# Editing a minibinder against a RidA family protein

The target was a RidA family protein from Alphaproteobacteria, or possibly one domain of it. Its site lay mainly on two loop segments, where prolines and aliphatic side chains sat among aspartates.

Target sequence: MGGMMREVVTTPDAPASTSPVALGTRGGGMVFVSGQMPRDPATGLIPPDGAEQARLSMQHCLAILKAAGSGPDKVLMAWVYVTDLAVKPAVNAVFRDTFGDRPVARNMVAVSDIGDAALVEISLIALA

Starting design, a helical minibinder of 93 residues: EVDLDFDFNDDSPSGNLKNLKKFLAVIVELRKKQQDGTLSEEEFEAFEKVAKKYYEYFKNVTDKRYKRLFKQYYKALKSLIEEYRRRRRRRRQ

All structures and all effects of sequence changes were computed predictions, not measurements.

On the binder's helix 1, L17 and L20 lay against target P48, L24 against L45 and P47, and I27 against L45, while R31 hydrogen-bonded to the T43 backbone. On helix 3, Y73 and A76 also met target L45, and Y73 hydrogen-bonded to the I46 backbone. Binder R65, R68, L69 and Q72 faced the second segment, around target A117. Each variant was made from the working design, the best one up to that point.

## 1. R65→P

The R65→P variant was predicted to be a weaker binder than the starting design. Binder R65 had rested on target A117 and L119, which proline only grazed, although binder L69 gained contact with target I46. Proline's short reach and its tendency to disturb helices could both have contributed. R65 stayed.

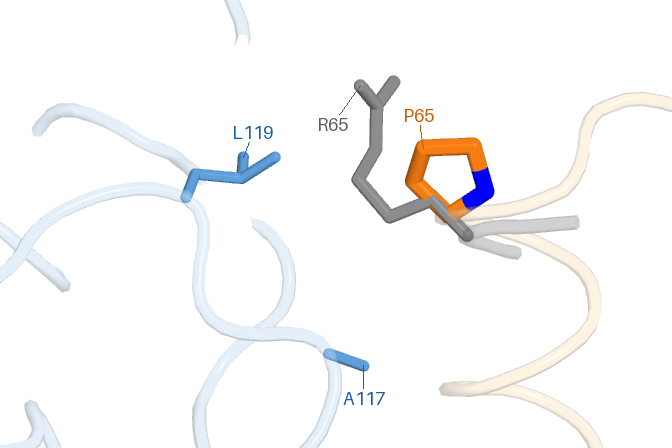
R65→P near target A117 and L119, with the old side chain in gray, the new one in orange and target residues in blue. In every panel, a dashed line is a polar contact in that particular model; the text goes by what most predictions agree on, which may be fewer bonds.

## 2. V28→R and R68→E

All told, the variant with V28→R and R68→E was predicted to bind more strongly. On helix 1, V28 had hardly reached target T43, whereas R28 lay against it and formed a salt bridge with D40. On helix 3, E68 kept contact with target A117 but gave up the arginine's salt bridge to D113. Binder R31 moved its hydrogen bond from the target's T43 backbone to that of A42.

The new charge pair may have outweighed the lost one, but neither edit was tested alone. Both entered the working design.

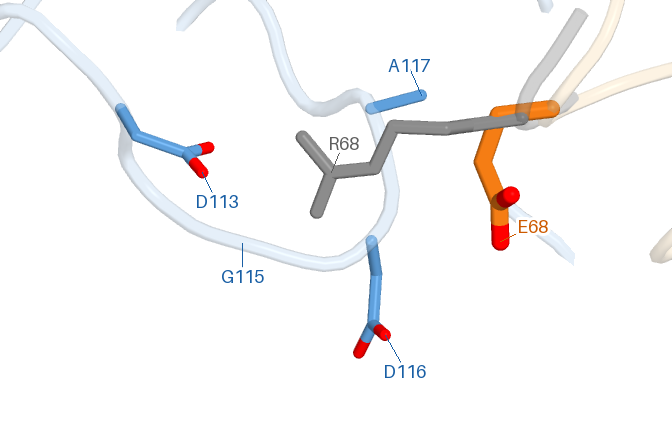
R68→E beside target D113, G115, D116 and A117.

## 3. R65→F

Per the model, binding moved downward after R65→F. Phenylalanine met target A117 and L119 as arginine had, so the contacts did not explain the drop. Arginine's flexibility or positive charge may have suited this acidic neighborhood better. The edit was dropped.

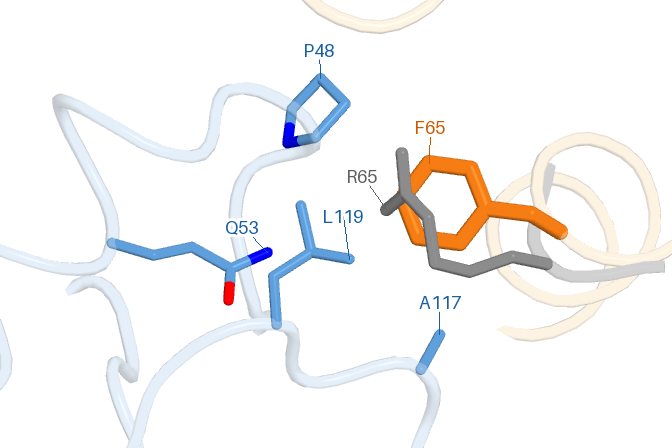
R65→F with target P48, Q53, A117 and L119.

## 4. R31→E, R65→L and Y73→I

With R31→E, R65→L and Y73→I made, the binder was expected to bind far worse. It could not be placed reliably on the target, so its new contacts were unknown. The replaced side chains had supplied hydrogen bonds to the target backbone at A42 and I46, along with packing on both segments. The loss could not be assigned to one edit, and none was kept.

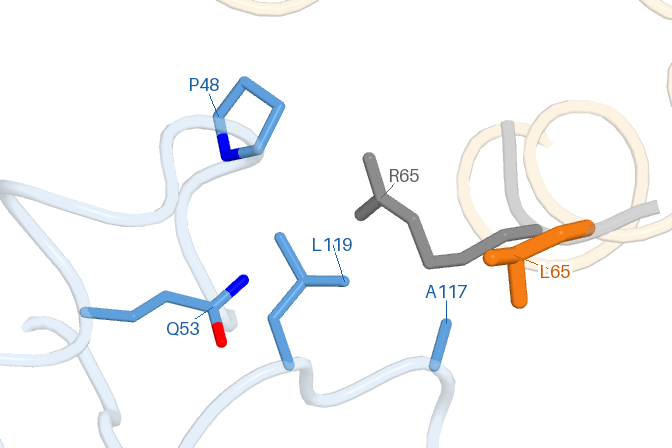
R65→L, with the variant laid onto the earlier design's pose, near target P48, Q53, A117 and L119.

## 5. L24→H, R31→A and Y73→L

Benchmarked against the working design, the variant with L24→H, R31→A and Y73→L ranked far lower for predicted binding. No dependable bound arrangement emerged. Histidine put a more polar group where binder L24 had covered target T43, L45 and P47, and the alanine and leucine side chains could not replace the hydrogen bonds to target A42 and I46. Any of these changes could have mattered, and all were discarded.

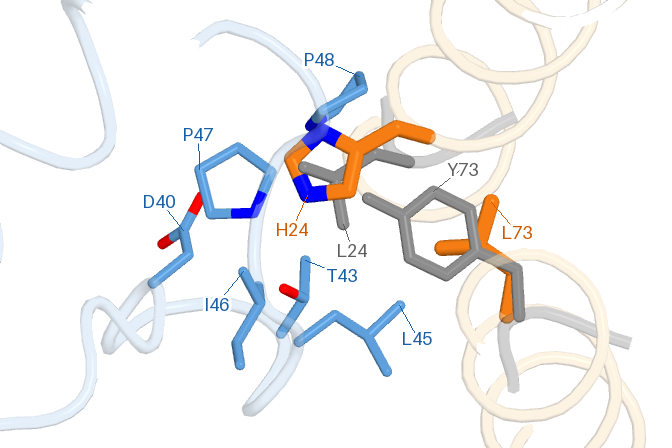
L24→H and Y73→L with target D40, T43 and L45 through P48.

## 6. Y73→M

The Y73→M variant was modelled as a far weaker binder than the working design. Binder Y73 had pressed against target L45 and I46 and hydrogen-bonded to the I46 backbone. With methionine, the binder's position became uncertain. This single edit suggested that tyrosine's rigid ring, its hydroxyl or both anchored helix 3 to the loop, so Y73 stayed.

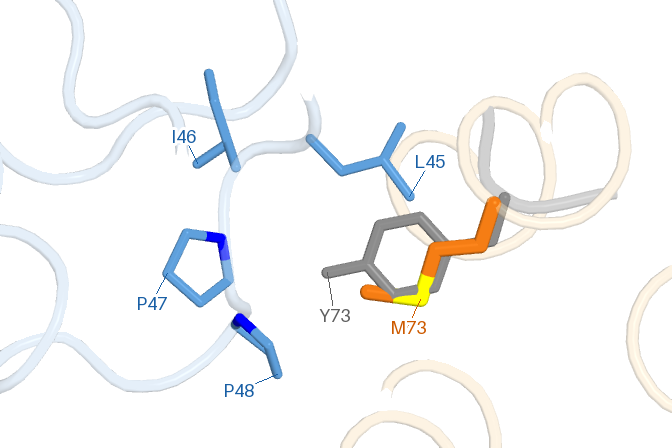
Y73→M beside target L45, I46, P47 and P48.

## 7. L24→F

Overall, the L24→F variant bound more strongly in the prediction. Leucine on helix 1 had touched target T43, L45 and P47, while phenylalanine spanned D40, L45, P47 and P48. Aromatic faces pack well against proline rings, which probably helped here. Binder K21 also gained a salt bridge with target D49, and binder R28 settled against D40. F24 was carried forward.

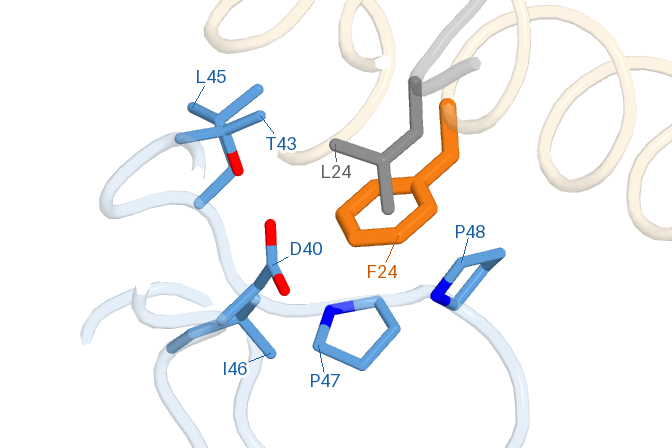
L24→F with target D40, T43 and L45 through P48.

## 8. F24→Y and R65→E

Relative to the working design, computed binding fell after F24→Y and R65→E. Binder Y24 kept the ring's packing and added hydrogen bonds to target D40 and T43, although binder R28 lost its packing on D40. Binder E65 held target A117 but lost L119, and neighboring K64 formed a salt bridge with target D113.

Since other replacements of R65 had fared poorly, glutamate was a plausible cause, but tyrosine's own effect remained unresolved. Neither edit was kept.

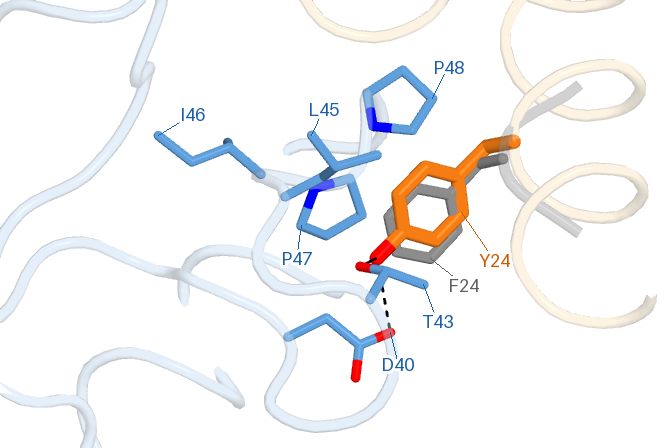
F24→Y with target D40, T43 and L45 through P48.

## 9. L17→K, E68→D and L69→F

Once L17→K, E68→D and L69→F were made, the binder was predicted to bind far worse. Binder K17 lost leucine's contact with target P48, the shorter D68 only brushed A117, and F69 still bridged P48 and A117. The salt bridge from binder K21 to target D49 disappeared, as did binder R65's contact with A117. Erosion along both segments may have added up, though no edit was isolated. The working design stood.

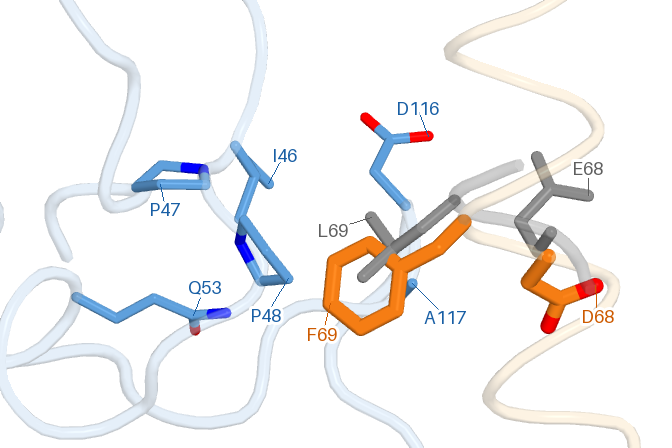
L69→F and E68→D near target I46, P47, P48, Q53, D116 and A117.

## 10. L20→A

Compared with the working design, the L20→A variant ranked about equally for predicted binding. Alanine on helix 1 still reached target P48, suggesting that leucine's extra bulk contributed little there. With no clear gain, L20 was retained.

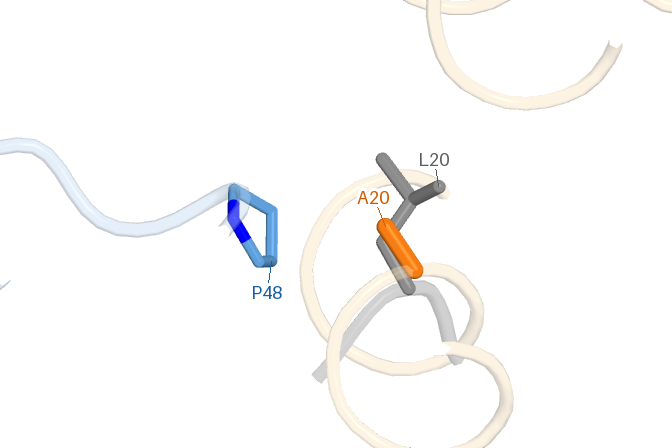
L20→A beside target P48.

## 11. R65→K, E68→D and Y73→L

The variant with R65→K, E68→D and Y73→L was predicted to be a far weaker binder. Binder K65 kept target L119 but not A117, and D68 made no lasting contact. Binder L73 skimmed target L45 and I46 without the backbone hydrogen bond, and binder R31 lost its bond to A42.

Given the Y73→M result, losing tyrosine was a likely contributor, though the shorter side chains at 65 and 68 may have cost something too. None of the edits was adopted.

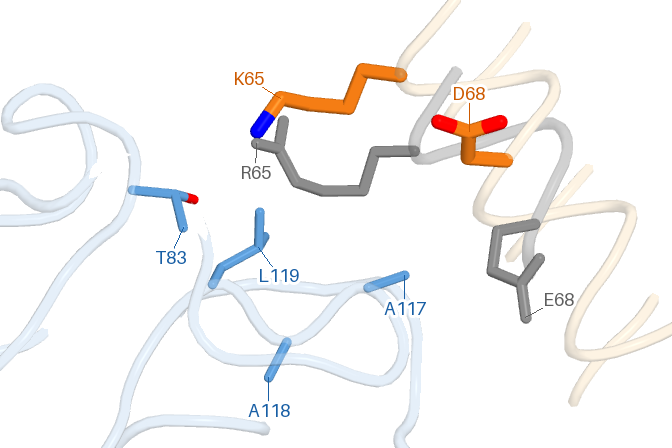
R65→K and E68→D with target T83, A117, A118 and L119.

## 12. L20→H, K21→N and F24→A

Taken together, L20→H, K21→N and F24→A gave much weaker modelled binding. The complex was too uncertain for contacts to be read. All three original residues had touched target P48 from helix 1. Asparagine lacked the charge to pair with target D49, and alanine lacked the ring that had covered L45 and P47, so this helix probably lost much of its hold. The variant was set aside.

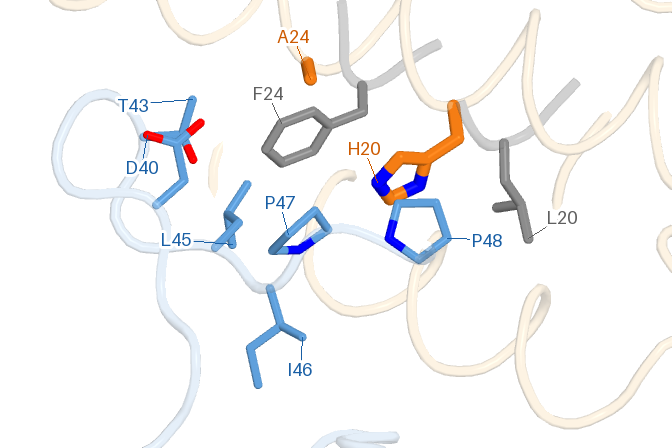
F24→A and L20→H with target D40, T43 and L45 through P48.

## 13. E1→S, K21→R and A46→G

Per the model, binding moved upward after the binder edits E1→S, K21→R and A46→G. Binder R21 kept the salt bridge with target D49, without lysine's packing on P48 and D49. Binder positions 1, in a loop, and 46, in helix 2, had no persistent target contact before or after.

Arginine's guanidinium group may have paired better with the carboxylate, but the contacts did not establish this, and the remote edits could have acted indirectly. All three joined the working design.

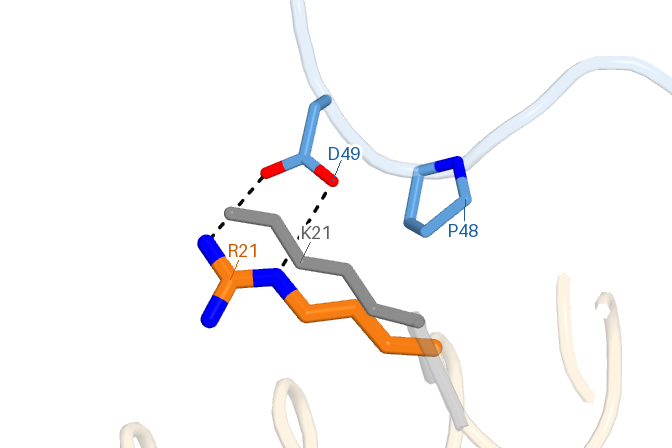
K21→R beside target P48 and D49.

## 14. R65→I

With R65→I in place, the binder was expected to bind worse. Isoleucine touched target A117 but no longer reached L119. Reach alone seemed an incomplete explanation, because phenylalanine had kept both contacts and also fallen short. Arginine's combination of length, flexibility and charge may have been what counted, and it stayed.

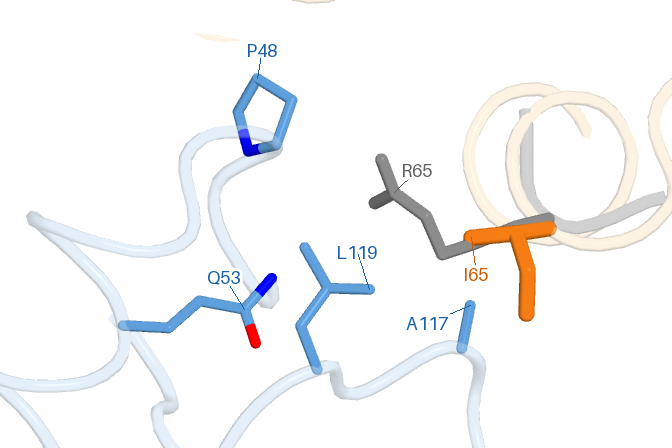
R65→I with target P48, Q53, A117 and L119.

## 15. E68→A

Set against the working design, the E68→A variant ranked about the same for computed binding. Binder E68 had leaned on target A117 while holding its negative charge near D116. Alanine removed that likely repulsion along with most of the packing. Binder L69 and Q72 gained contacts around target L45 and I46, while binder L17 lost P48 and I27 lost T43. These shifts may have cancelled out, and E68 remained.

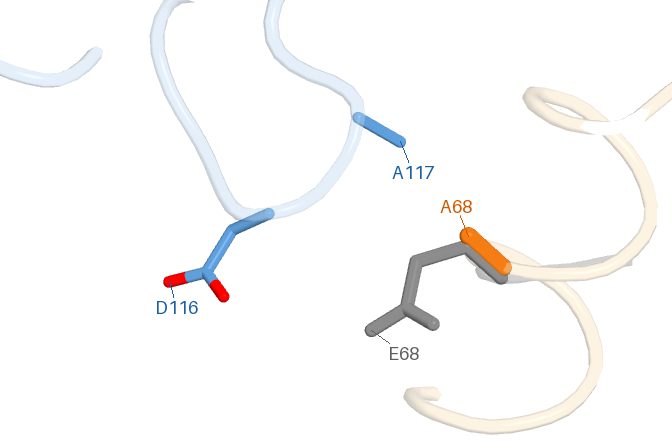
E68→A beside target D116 and A117.

## 16. F24→L

The F24→L variant was a weaker predicted binder than the working design. Leucine retained target L45 and P47 but gave up D40 and P48. Binder I27 and R28 also lost packing on target T43, and R28 on D40. This reversal supported the inference that the larger ring fitted the loop better and helped seat its neighbors. F24 was kept.

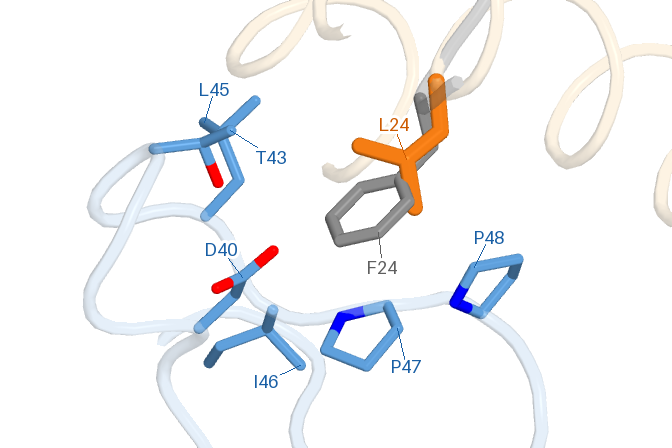
F24→L with target D40, T43 and L45 through P48.

## 17. E68→A and S79→R

All told, the variant with E68→A and S79→R was predicted to bind more weakly. Binder A68 again scarcely reached target A117, and position 79 on helix 3 made no stable target contact as serine or arginine. Because E68→A alone had been about neutral, the result pointed to S79→R or to the pairing, for reasons the contacts did not reveal. Both edits were dropped.

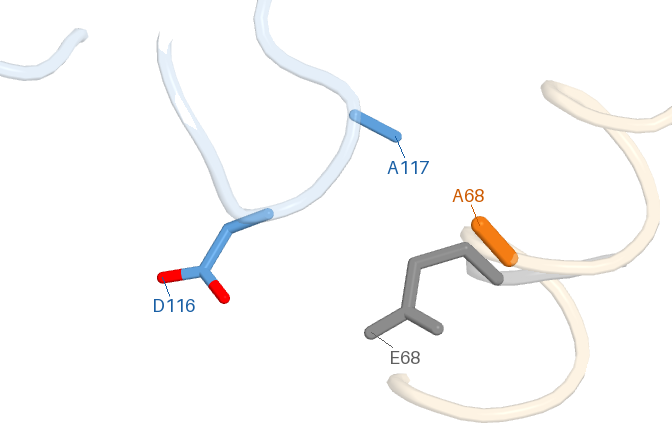
E68→A with target D116 and A117.

## 18. I27→L, L69→E and Y73→W

Modelled binding declined after I27→L, L69→E and Y73→W. The binder sat differently on the target, and none of the new side chains engaged it consistently. Previously, binder I27 had met target T43 and L45, L69 had bridged P48 and A117, and Y73 had bonded to the I46 backbone. A charge in a nonpolar spot or a bulkier ring without the hydroxyl could have disfavored the old arrangement. The working design was unchanged.

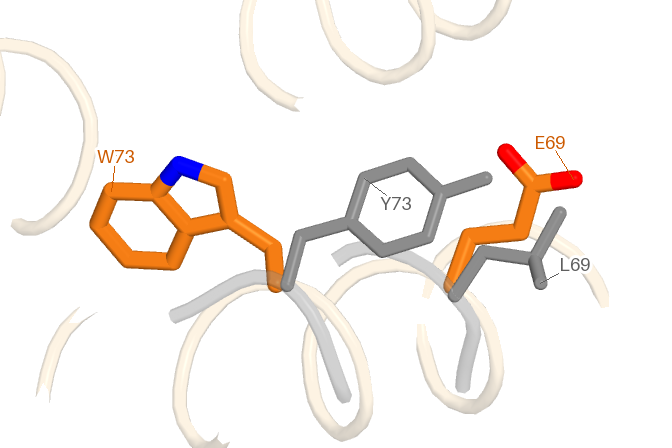
Y73→W and L69→E, with the old binder laid onto the new pose and no target residue near enough to draw.

## The final design and what the target favored

The best design was variant 13, which carried E1→S, K21→R, L24→F, V28→R, A46→G and R68→E. It ranked far above the start for predicted binding, and its interface was modelled with confidence.

Final sequence: SVDLDFDFNDDSPSGNLKNLRKFFAVIRELRKKQQDGTLSEEEFEGFEKVAKKYYEYFKNVTDKRYKELFKQYYKALKSLIEEYRRRRRRRRQ

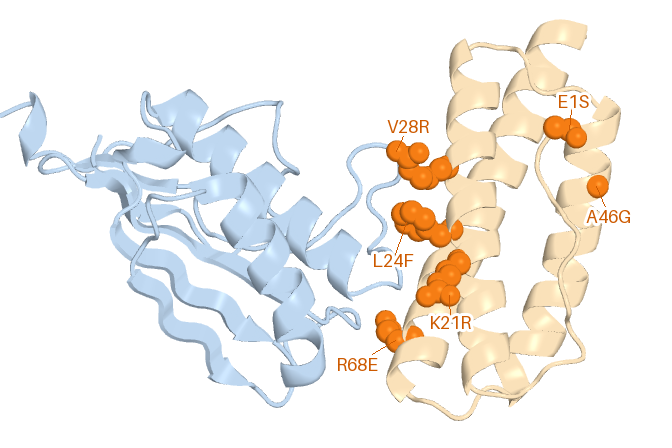
The whole final complex, with the target in pale blue, the binder in pale orange and side chains that differ from the start as orange spheres.

The predictions favored two aromatic binder residues on the target's L45 to P48 stretch: phenylalanine at 24, covering L45 and the prolines, and tyrosine at 73, meeting L45 and hydrogen-bonding to the I46 backbone. Nonpolar binder residues at 17, 20, 27, 69 and 76 surrounded them, with alanine sufficient at 20.

Around this core, the favored design used arginines. Binder R21 paired with target D49, R28 paired with D40, and R31 bonded to the A42 backbone, although none was tested alone. Binder R65, lying across target A117 and L119, outranked every single replacement tried. Position 68 accepted glutamate or alanine about equally.

The predictions argued against replacing Y73 or R65 and against shrinking F24. On the less certain evidence of combined edits, they also disfavored charges at the nonpolar positions 17 and 69, aspartate at 68 and arginine at 79.